The target was a MerR family transcriptional regulator from Moraxella osloensis.

Target sequence: MNINEVAKLTELSPRQIRDYEKLGLLQTIQRTDSGYRVFSDTQLQRLKFIKHARDVGFSLAQIEALLALQDNKERSNAQVKALTRNHIDELSDKIHKMHCLHPADGG

Starting nanobody, numbered sequentially rather than by an antibody scheme: EVKLVESGGGLVQPGGSLRLSCAASGSDSNLNVMGWYRQTPGKQRDLVADISRRGTTDYGDSVKGRFTISRDNTKNTVYLQMNSLKPEDTAVYYCYGKLGLDTEYWGQGTQVTVSS

Co-folded model of the target and the binder:
């Protein structure tokens, strides 16, 4: 999936997507031999998350914190067991509730 | 406040090389993105190359394979090595820096002229 297709699906500009990558919000993106980005479905879902969080008023710093928390859970399955269902449920619930109830929550 | 100072521009023959430098100074000068845009009169600025603090790069299509961007994070300085220069590369080259989503800085520009 190329950057223009991802931009349409996320309602982000190609420049915004490149900026998010360079600001450290995305995991490593594969490139073609010509240097064009190839996005996975996982990267598409991550960009959708970033878009929704920005729309409801999360700051860049808050989005970085949420993504880092999610990345740590995926990396440490044993620690995910210990940090557990409550943590994942709370994160999902906060995002869902803010999107549904307060889509313009200011920072 | 961040100040960007370009150097290394000038006149060069086709096929020649130049190296541009841009130093960032001031508070918060540890920029997340640094790079170069270029502009000819009457046109918008076009991306030449940029590089993140972590080393992620983008290049304009017309310069891929000929130009190389790099940075020294300890000196807050970005470099553009320009090889195989063509007359089409003649422009004012502007240093560009981005601290966050809404915070960006521009240098004064340096002229690069490739005469045939």
């Amino acid at each position: 999936m190329n950057i223009n297709e991802v931009a349409k699906l996320t309602e982000l500009s190609p420049r915004q997507i490149r900026d998010y990558e360079k600001l450290g919000l995305l995991q490593t993106i594969q490139r073609t031999d010509s240097g064009y980005r190839v996005f996975s479905d996982t990267q598409l879902q991550r960009l959708k998350f970033i878009k929704h969080a920005r729309d409801v008023g999360f700051s860049l710093a808050q989005i970085e914190a949420l993504l880092a928390l999610q990345d740590n859970k995926e990396r440490s399955n044993a620690q995910v067991k210990a940090l557990t269902r409550n943590h994942i449920d709370e994160l999902s619930d906060k995002i869902h509730k803010m999107h549904c109830l307060h889509p313009a929550d200011g920072g | 406040e961040v100040k960007l100072v370009e150097s290394g521009g000038g006149l060069v023959q086709p096929g020649g090389s130049l190296r541009l430098s841009c130093a960032a100074s001031g508070s918060d000068s540890n920029l997340n993105v640094m790079g170069w845009y270029r502009q000819t009169p009457g046109k918008q600025r076009d991306l030449v190359a940029d590089i993140s603090r972590r080393g992620t790069t983008d290049y304009g299509d017309s310069v891929k394979g000929r130009f190389t961007i790099s940075r020294d994070n300890t000196k807050n300085t970005v470099y553009l090595q320009m090889n195989s220069l063509k007359p089409e590369d003649t422009a004012v080259y502007y240093c560009y820096g981005k601290l966050g989503l809404d915070t960006e800085y521009w240098g004064q520009g340096t002229q690069v002229t490739v005469s045939s």

All structures and binding outcomes described here were computed, and none was measured.

## Step 1: S52T, T56I, Y96E

The binder's Ser52 and Thr56, in CDR2, rested against target Lys22, while Tyr96 in CDR3 grazed target Arg15. With all three swapped, the variant was a poorer predicted binder than the starting design, which remained the current lead. It could not be placed reliably on the target, so no particular contact or swap could be blamed.

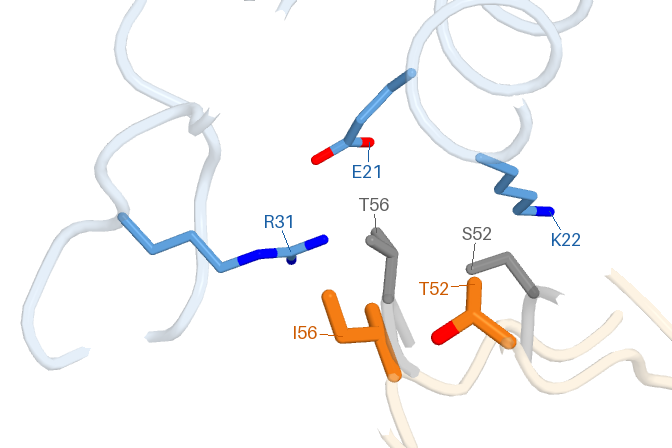
T56I and S52T near target Glu21, Lys22 and Arg31, with old side chains gray, new ones orange and target residues blue. In every panel, a dashed line is a polar contact in that particular model; a bond that most other predictions lack is treated as absent in the text.

## Step 2: Y96F, G100E, L101P

In CDR3, Tyr96 and Gly100 brushed target Arg15 and Leu23 respectively, and Leu101 nestled among target Tyr20, Leu23, Arg54 and Leu60. The combination underperformed in silico and yielded no dependable complex. Losing a flexible glycine and adding a rigid proline next door may have distorted the loop.

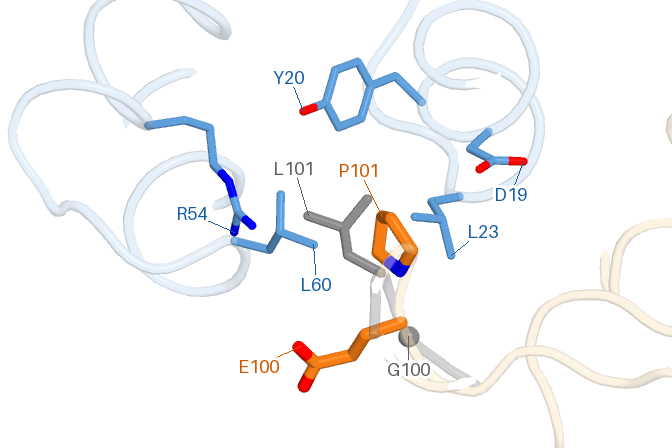
L101P and G100E beside target Tyr20, Leu23, Arg54 and Leu60.

## Step 3: D50Y, S52G, L99F

Asp50 and Ser52 in CDR2 both lay against target Lys22, with Asp50 forming a salt bridge to it. Leu99 in CDR3 only skimmed target Leu23. The variant was predicted to bind far more weakly, and its position was uncertain. Replacing the lysine's acidic partner with a bulky ring was a plausible cause, though D50Y was not tested alone.

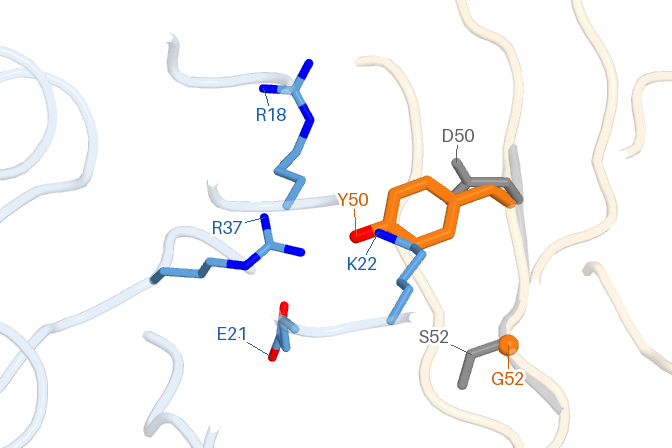
D50Y and S52G laid onto the earlier pose, near target Arg18, Glu21, Lys22 and Arg37.

## Step 4: T56I

Thr56, a CDR2 neighbor of target Lys22, was now swapped alone. The design came out ahead in the prediction and became the current lead. Ile56 kept the lysine contact and also reached target Glu21, probably because its larger, nonpolar side chain covered the carbon stems of both charged residues. This suggested that the setback in step 1 involved S52T, Y96E or both.

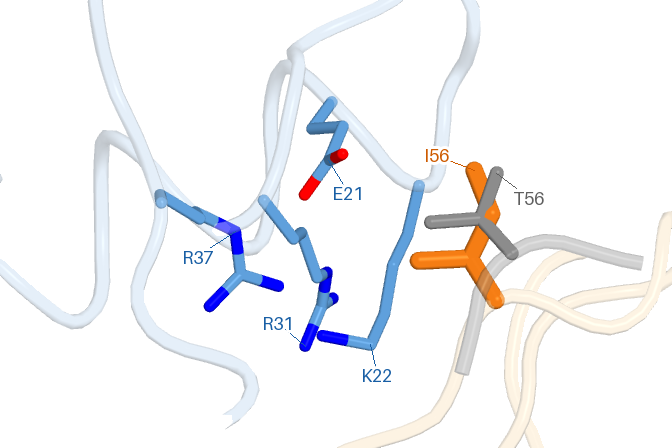
T56I with target Glu21, Lys22, Arg31 and Arg37.

## Step 5: D102E

Asp102 in CDR3 formed a salt bridge with target Arg54. Lengthening it left predicted binding about the same, and the swap was not kept. Glu102 made the same bridge, so the flexible arginine apparently accommodated either acid.

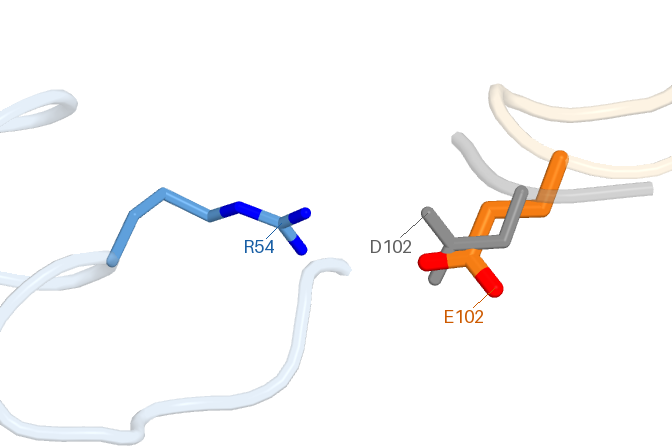
D102E opposite target Arg54.

## Step 6: G100M, D102E

In the current lead's CDR3, Gly100 lightly touched target Leu23 and Leu60, and Asp102 paired with target Arg54. Together, these swaps were predicted to weaken binding. Met100 only grazed target Leu23, and Glu102 made no salt bridge. Binder Leu101 also stopped resting on target Arg54, and binder Glu104 lost its bridge to target Arg15. Since D102E alone was neutral, methionine had probably unsettled the loop.

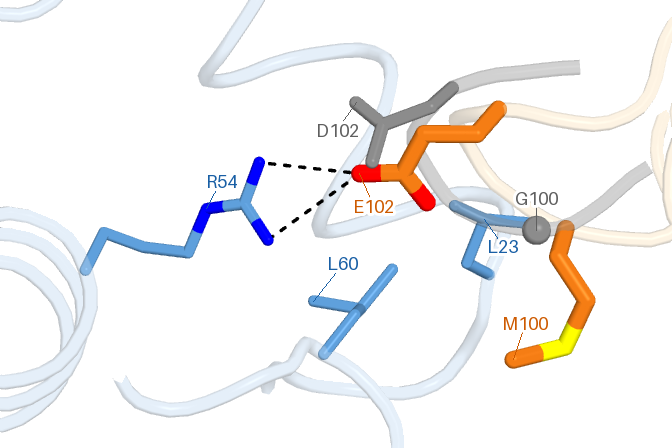
G100M and D102E near target Leu23, Arg54 and Leu60.

## Step 7: N32I, G100S, D102E

Asn32 in CDR1 leaned on target Leu23. It was swapped along with Gly100, at the edge of target Leu23 and Leu60, and Asp102, the partner of target Arg54. This design came out behind in the prediction. Ile32 and Glu102 preserved the old contacts, but Ser100 made no lasting one. Binder Leu101 traded target Arg54 for Asp19, and binder Asp50 sat less snugly against target Lys22. Losing glycine may have mattered, but the effects were not separated.

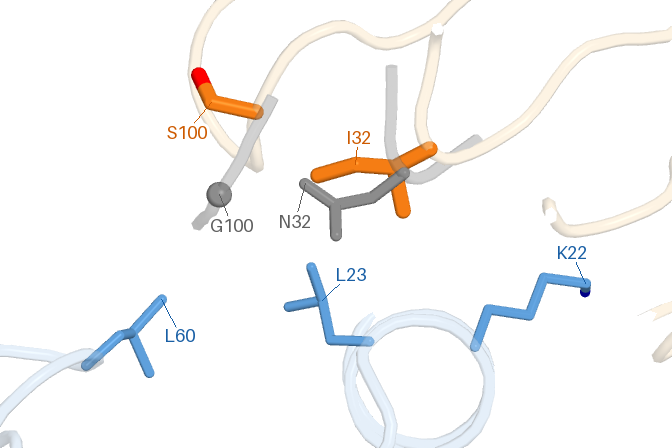
N32I and G100S beside target Lys22, Leu23 and Leu60.

## Step 8: G100M

Gly100, with its faint contacts to target Leu23 and Leu60, was replaced on its own. The result was a poorer predicted binder. Met100 found no steady partner, and binder Leu101 again slipped off target Arg54. Glycine probably served the loop's shape, allowing a backbone conformation that residues with side chains adopt less readily.

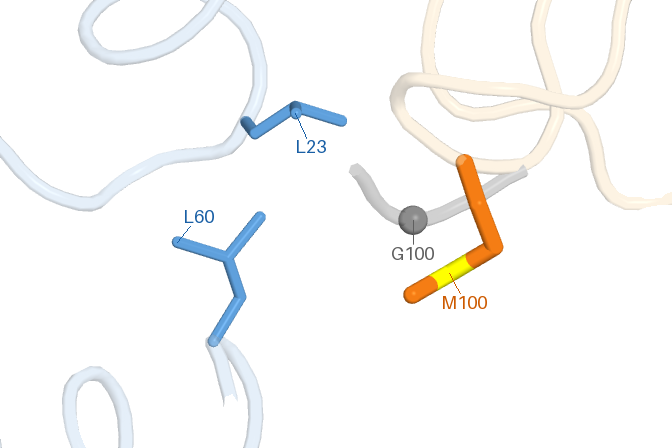
G100M with target Leu23 and Leu60.

## Step 9: D58P

Asp58 in CDR2 lay against target Arg18 and Lys22 and formed salt bridges with target Lys22 and Arg37. The proline variant underperformed by a wide margin in silico, with no reliable binding arrangement. Proline removed a negative charge from this basic patch and may also have strained the backbone.

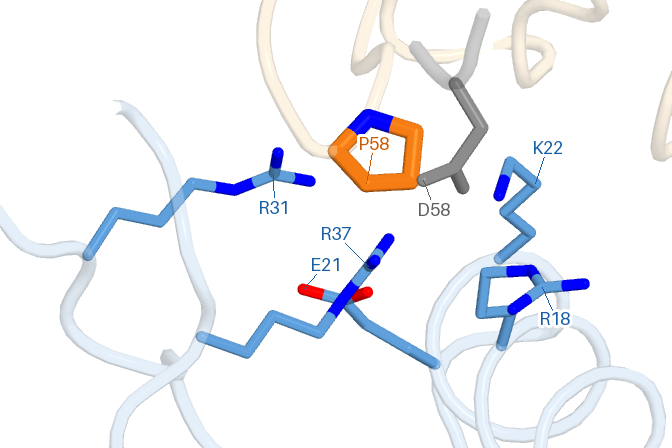
D58P laid onto the earlier pose, among target Arg18, Lys22, Arg31 and Arg37.

## Step 10: I56V

Ile56 in CDR2 covered target Glu21 and Lys22. Trimming it to valine made little difference to predicted binding, so isoleucine stayed. Val56 reached both residues, suggesting that a smaller branched, nonpolar side chain was enough.

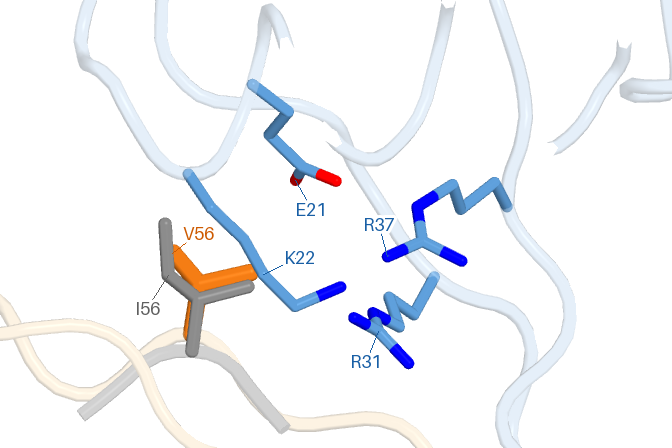
I56V near target Glu21, Lys22, Arg31 and Arg37.

## Step 11: N32P

Asn32 in CDR1 sat against target Leu23. With proline there, the design finished about level in the prediction and was not adopted. Pro32 maintained the contact, which apparently did not require an amide. Binder Asp58 also came close to the like-charged target Glu21, at no evident net cost.

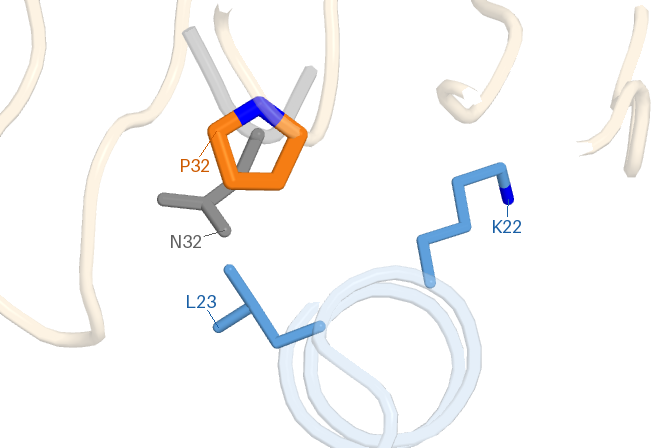
N32P beside target Lys22 and Leu23.

## Step 12: G100Y, L101E

In CDR3, Gly100 skimmed target Leu23 and Leu60, while Leu101 pressed against both, as well as target Tyr20 and Arg54. The double swap was predicted to bind more weakly. Only glancing contacts remained at these positions, Tyr100 with target Glu64 and Glu101 with target Arg54. Losing glycine, putting a charge on a largely nonpolar patch, or both could have been responsible.

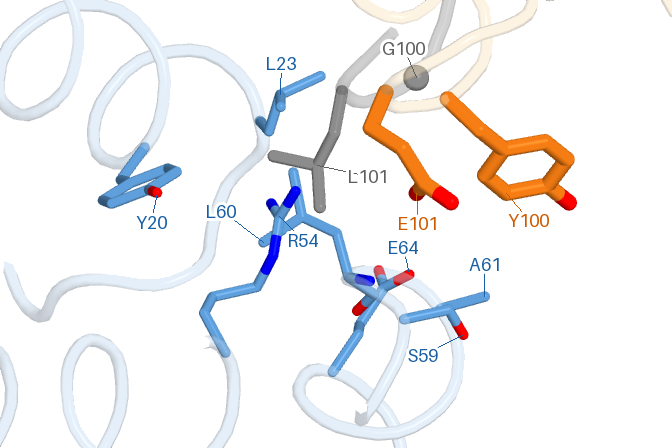
L101E and G100Y with target Tyr20, Leu23, Arg54, Leu60 and Glu64.

## Step 13: S52N, Y96R

Ser52 in CDR2 touched target Lys22, and Tyr96 in CDR3 now hydrogen-bonded to target Arg15. Predicted binding was essentially unchanged by the swaps, and the current lead stood.

Asn52 added a hydrogen bond to the backbone of target Lys22. Arg96 bridged to target Asp19, which binder Lys98 released, but lay against the positive target Arg15. Binder Tyr37 met that arginine too, binder Asp58 gained a bridge to target Arg31 while nearing target Glu21, and binder Ile56 lost that glutamate. Gains and losses seemed to cancel.

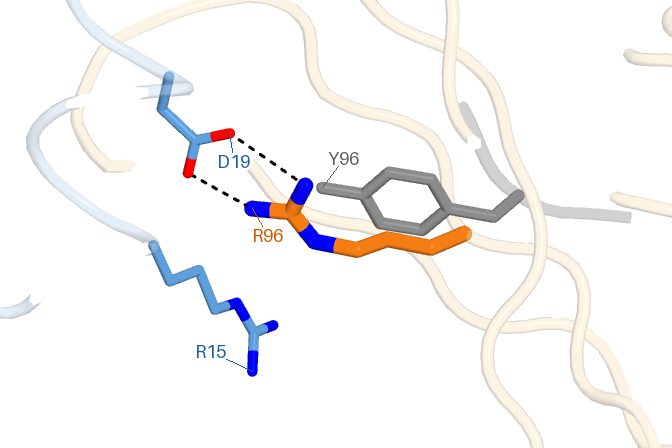
Y96R near target Arg15 and Asp19.

## Step 14: R54D, T57D, D102E

The binder's own Arg54, in CDR2, brushed target Leu23 and Gly24, and nearby Thr57 made a backbone hydrogen bond to target Arg31. Asp102 in CDR3 paired with the target's Arg54. The variant outperformed the current lead in silico, and all three swaps were carried forward.

Asp54 had no steady contact, while Asp57 and Glu102 kept the existing bonds, so the contacts did not explain the gain. A more negative CDR2 may have suited the basic surface opposite it, but neither of its swaps was isolated.

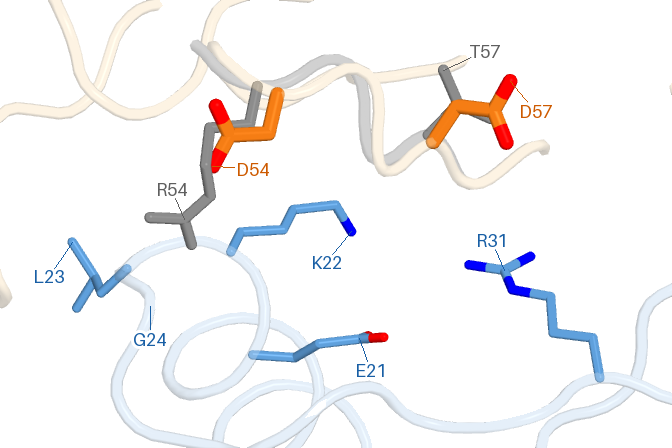
Binder swaps T57D and R54D with target Leu23, Gly24 and Arg31.

## Step 15: D58N

Asp58 in CDR2 held salt bridges to target Lys22 and Arg37. Converting it to the amide was predicted to weaken binding sharply, and no trustworthy complex emerged. Asparagine is nearly the same size but neutral, which pointed to lost charge as the main problem here and with proline in step 9.

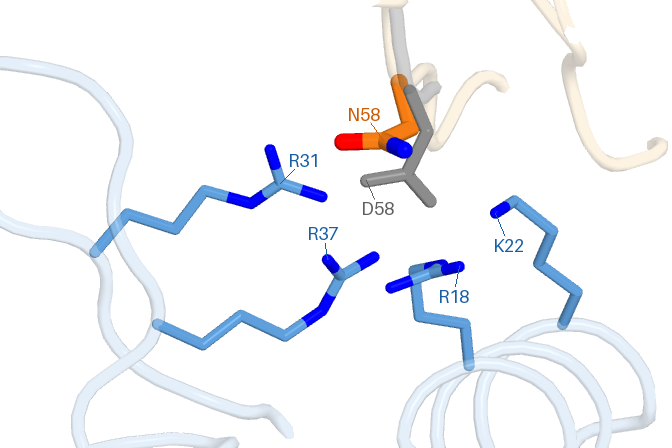
D58N laid onto the earlier pose, facing target Arg18, Lys22, Arg31 and Arg37.

## Step 16: V33L, D57E, D58N

Val33 in CDR1 flanked target Lys22. In CDR2, Asp57 bonded through its backbone to target Arg31, and Asp58 bridged target Lys22 and Arg37. The variant came out far behind in the prediction and could not be positioned with confidence. D58N probably sufficed, leaving the effects of the other swaps unknown.

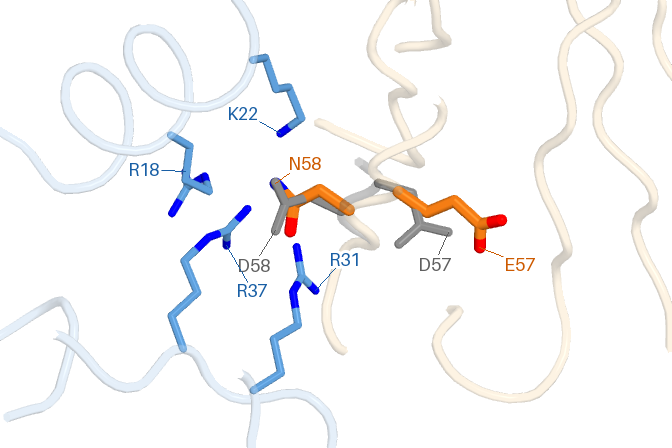
D58N and D57E laid onto the earlier pose, near target Arg18, Lys22, Arg31 and Arg37.

## Step 17: K98M, L101N

Lys98 in CDR3 formed a salt bridge with target Asp19 but sat near the like-charged target Arg15. Binder Leu101 covered target Tyr20, Leu23, Arg54 and Leu60. The new design was predicted to bind more tightly and became the current lead.

Met98 settled against target Asp19 and Leu23, whereas Asn101 made no steady contact. Binder Glu102 reached target Leu60, and binder Asp50 came near the like-charged target Asp19. Reduced repulsion from target Arg15 and new packing may have outweighed the lost contacts, though neither swap could be credited alone.

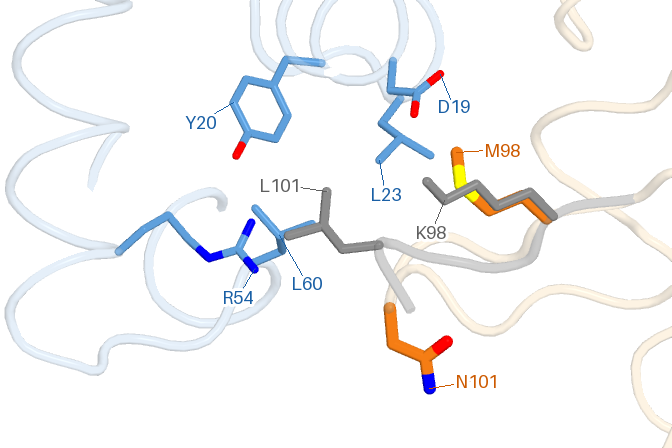
L101N and K98M with target Asp19, Tyr20, Leu23, Arg54 and Leu60.

## The resulting design and the target's preferences

The best design came from step 17 and carried R54D, T56I, T57D, K98M, L101N and D102E. It was a far better predicted binder than the starting nanobody, with a confidently modelled interface.

Final sequence: EVKLVESGGGLVQPGGSLRLSCAASGSDSNLNVMGWYRQTPGKQRDLVADISRDGIDDYGDSVKGRFTISRDNTKNTVYLQMNSLKPEDTAVYYCYGMLGNETEYWGQGTQVTVSS

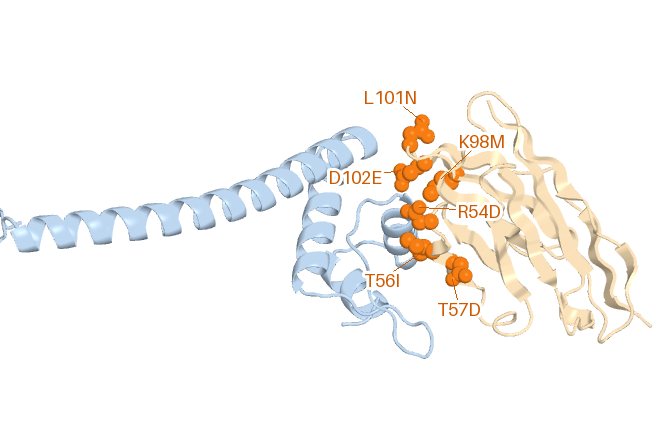
The final complex, with the target pale blue, the binder pale orange and side chains that differ from the start as orange spheres.

Most clearly, the predictions favored an acidic CDR2 facing the target's basic patch. Binder Asp58 bridged target Lys22 and Arg37, and binder Asp50 also paired with that lysine, which binder Val33 and Ser52 flanked. Binder position 56 did best with isoleucine or valine over target Glu21 and Lys22. Aspartates at binder positions 54 and 57 were supported only as part of a combination.

In CDR3, the predictions favored glycine at 100 and accepted either acid at 102 opposite target Arg54. Binder Met98 with Asn101 was preferred to the original pair, so Leu101 was replaceable in that setting despite its broad contacts. Target Arg15 was held by binder Glu104, Tyr96 and framework Tyr37, none of them tested alone, while target Leu23 accepted asparagine or proline at binder position 32.

The predictions argued against neutralizing binder Asp58 or replacing binder Gly100 and, on weaker evidence from combined swaps, against a bulky neutral residue at binder position 50 and proline or glutamate at 101.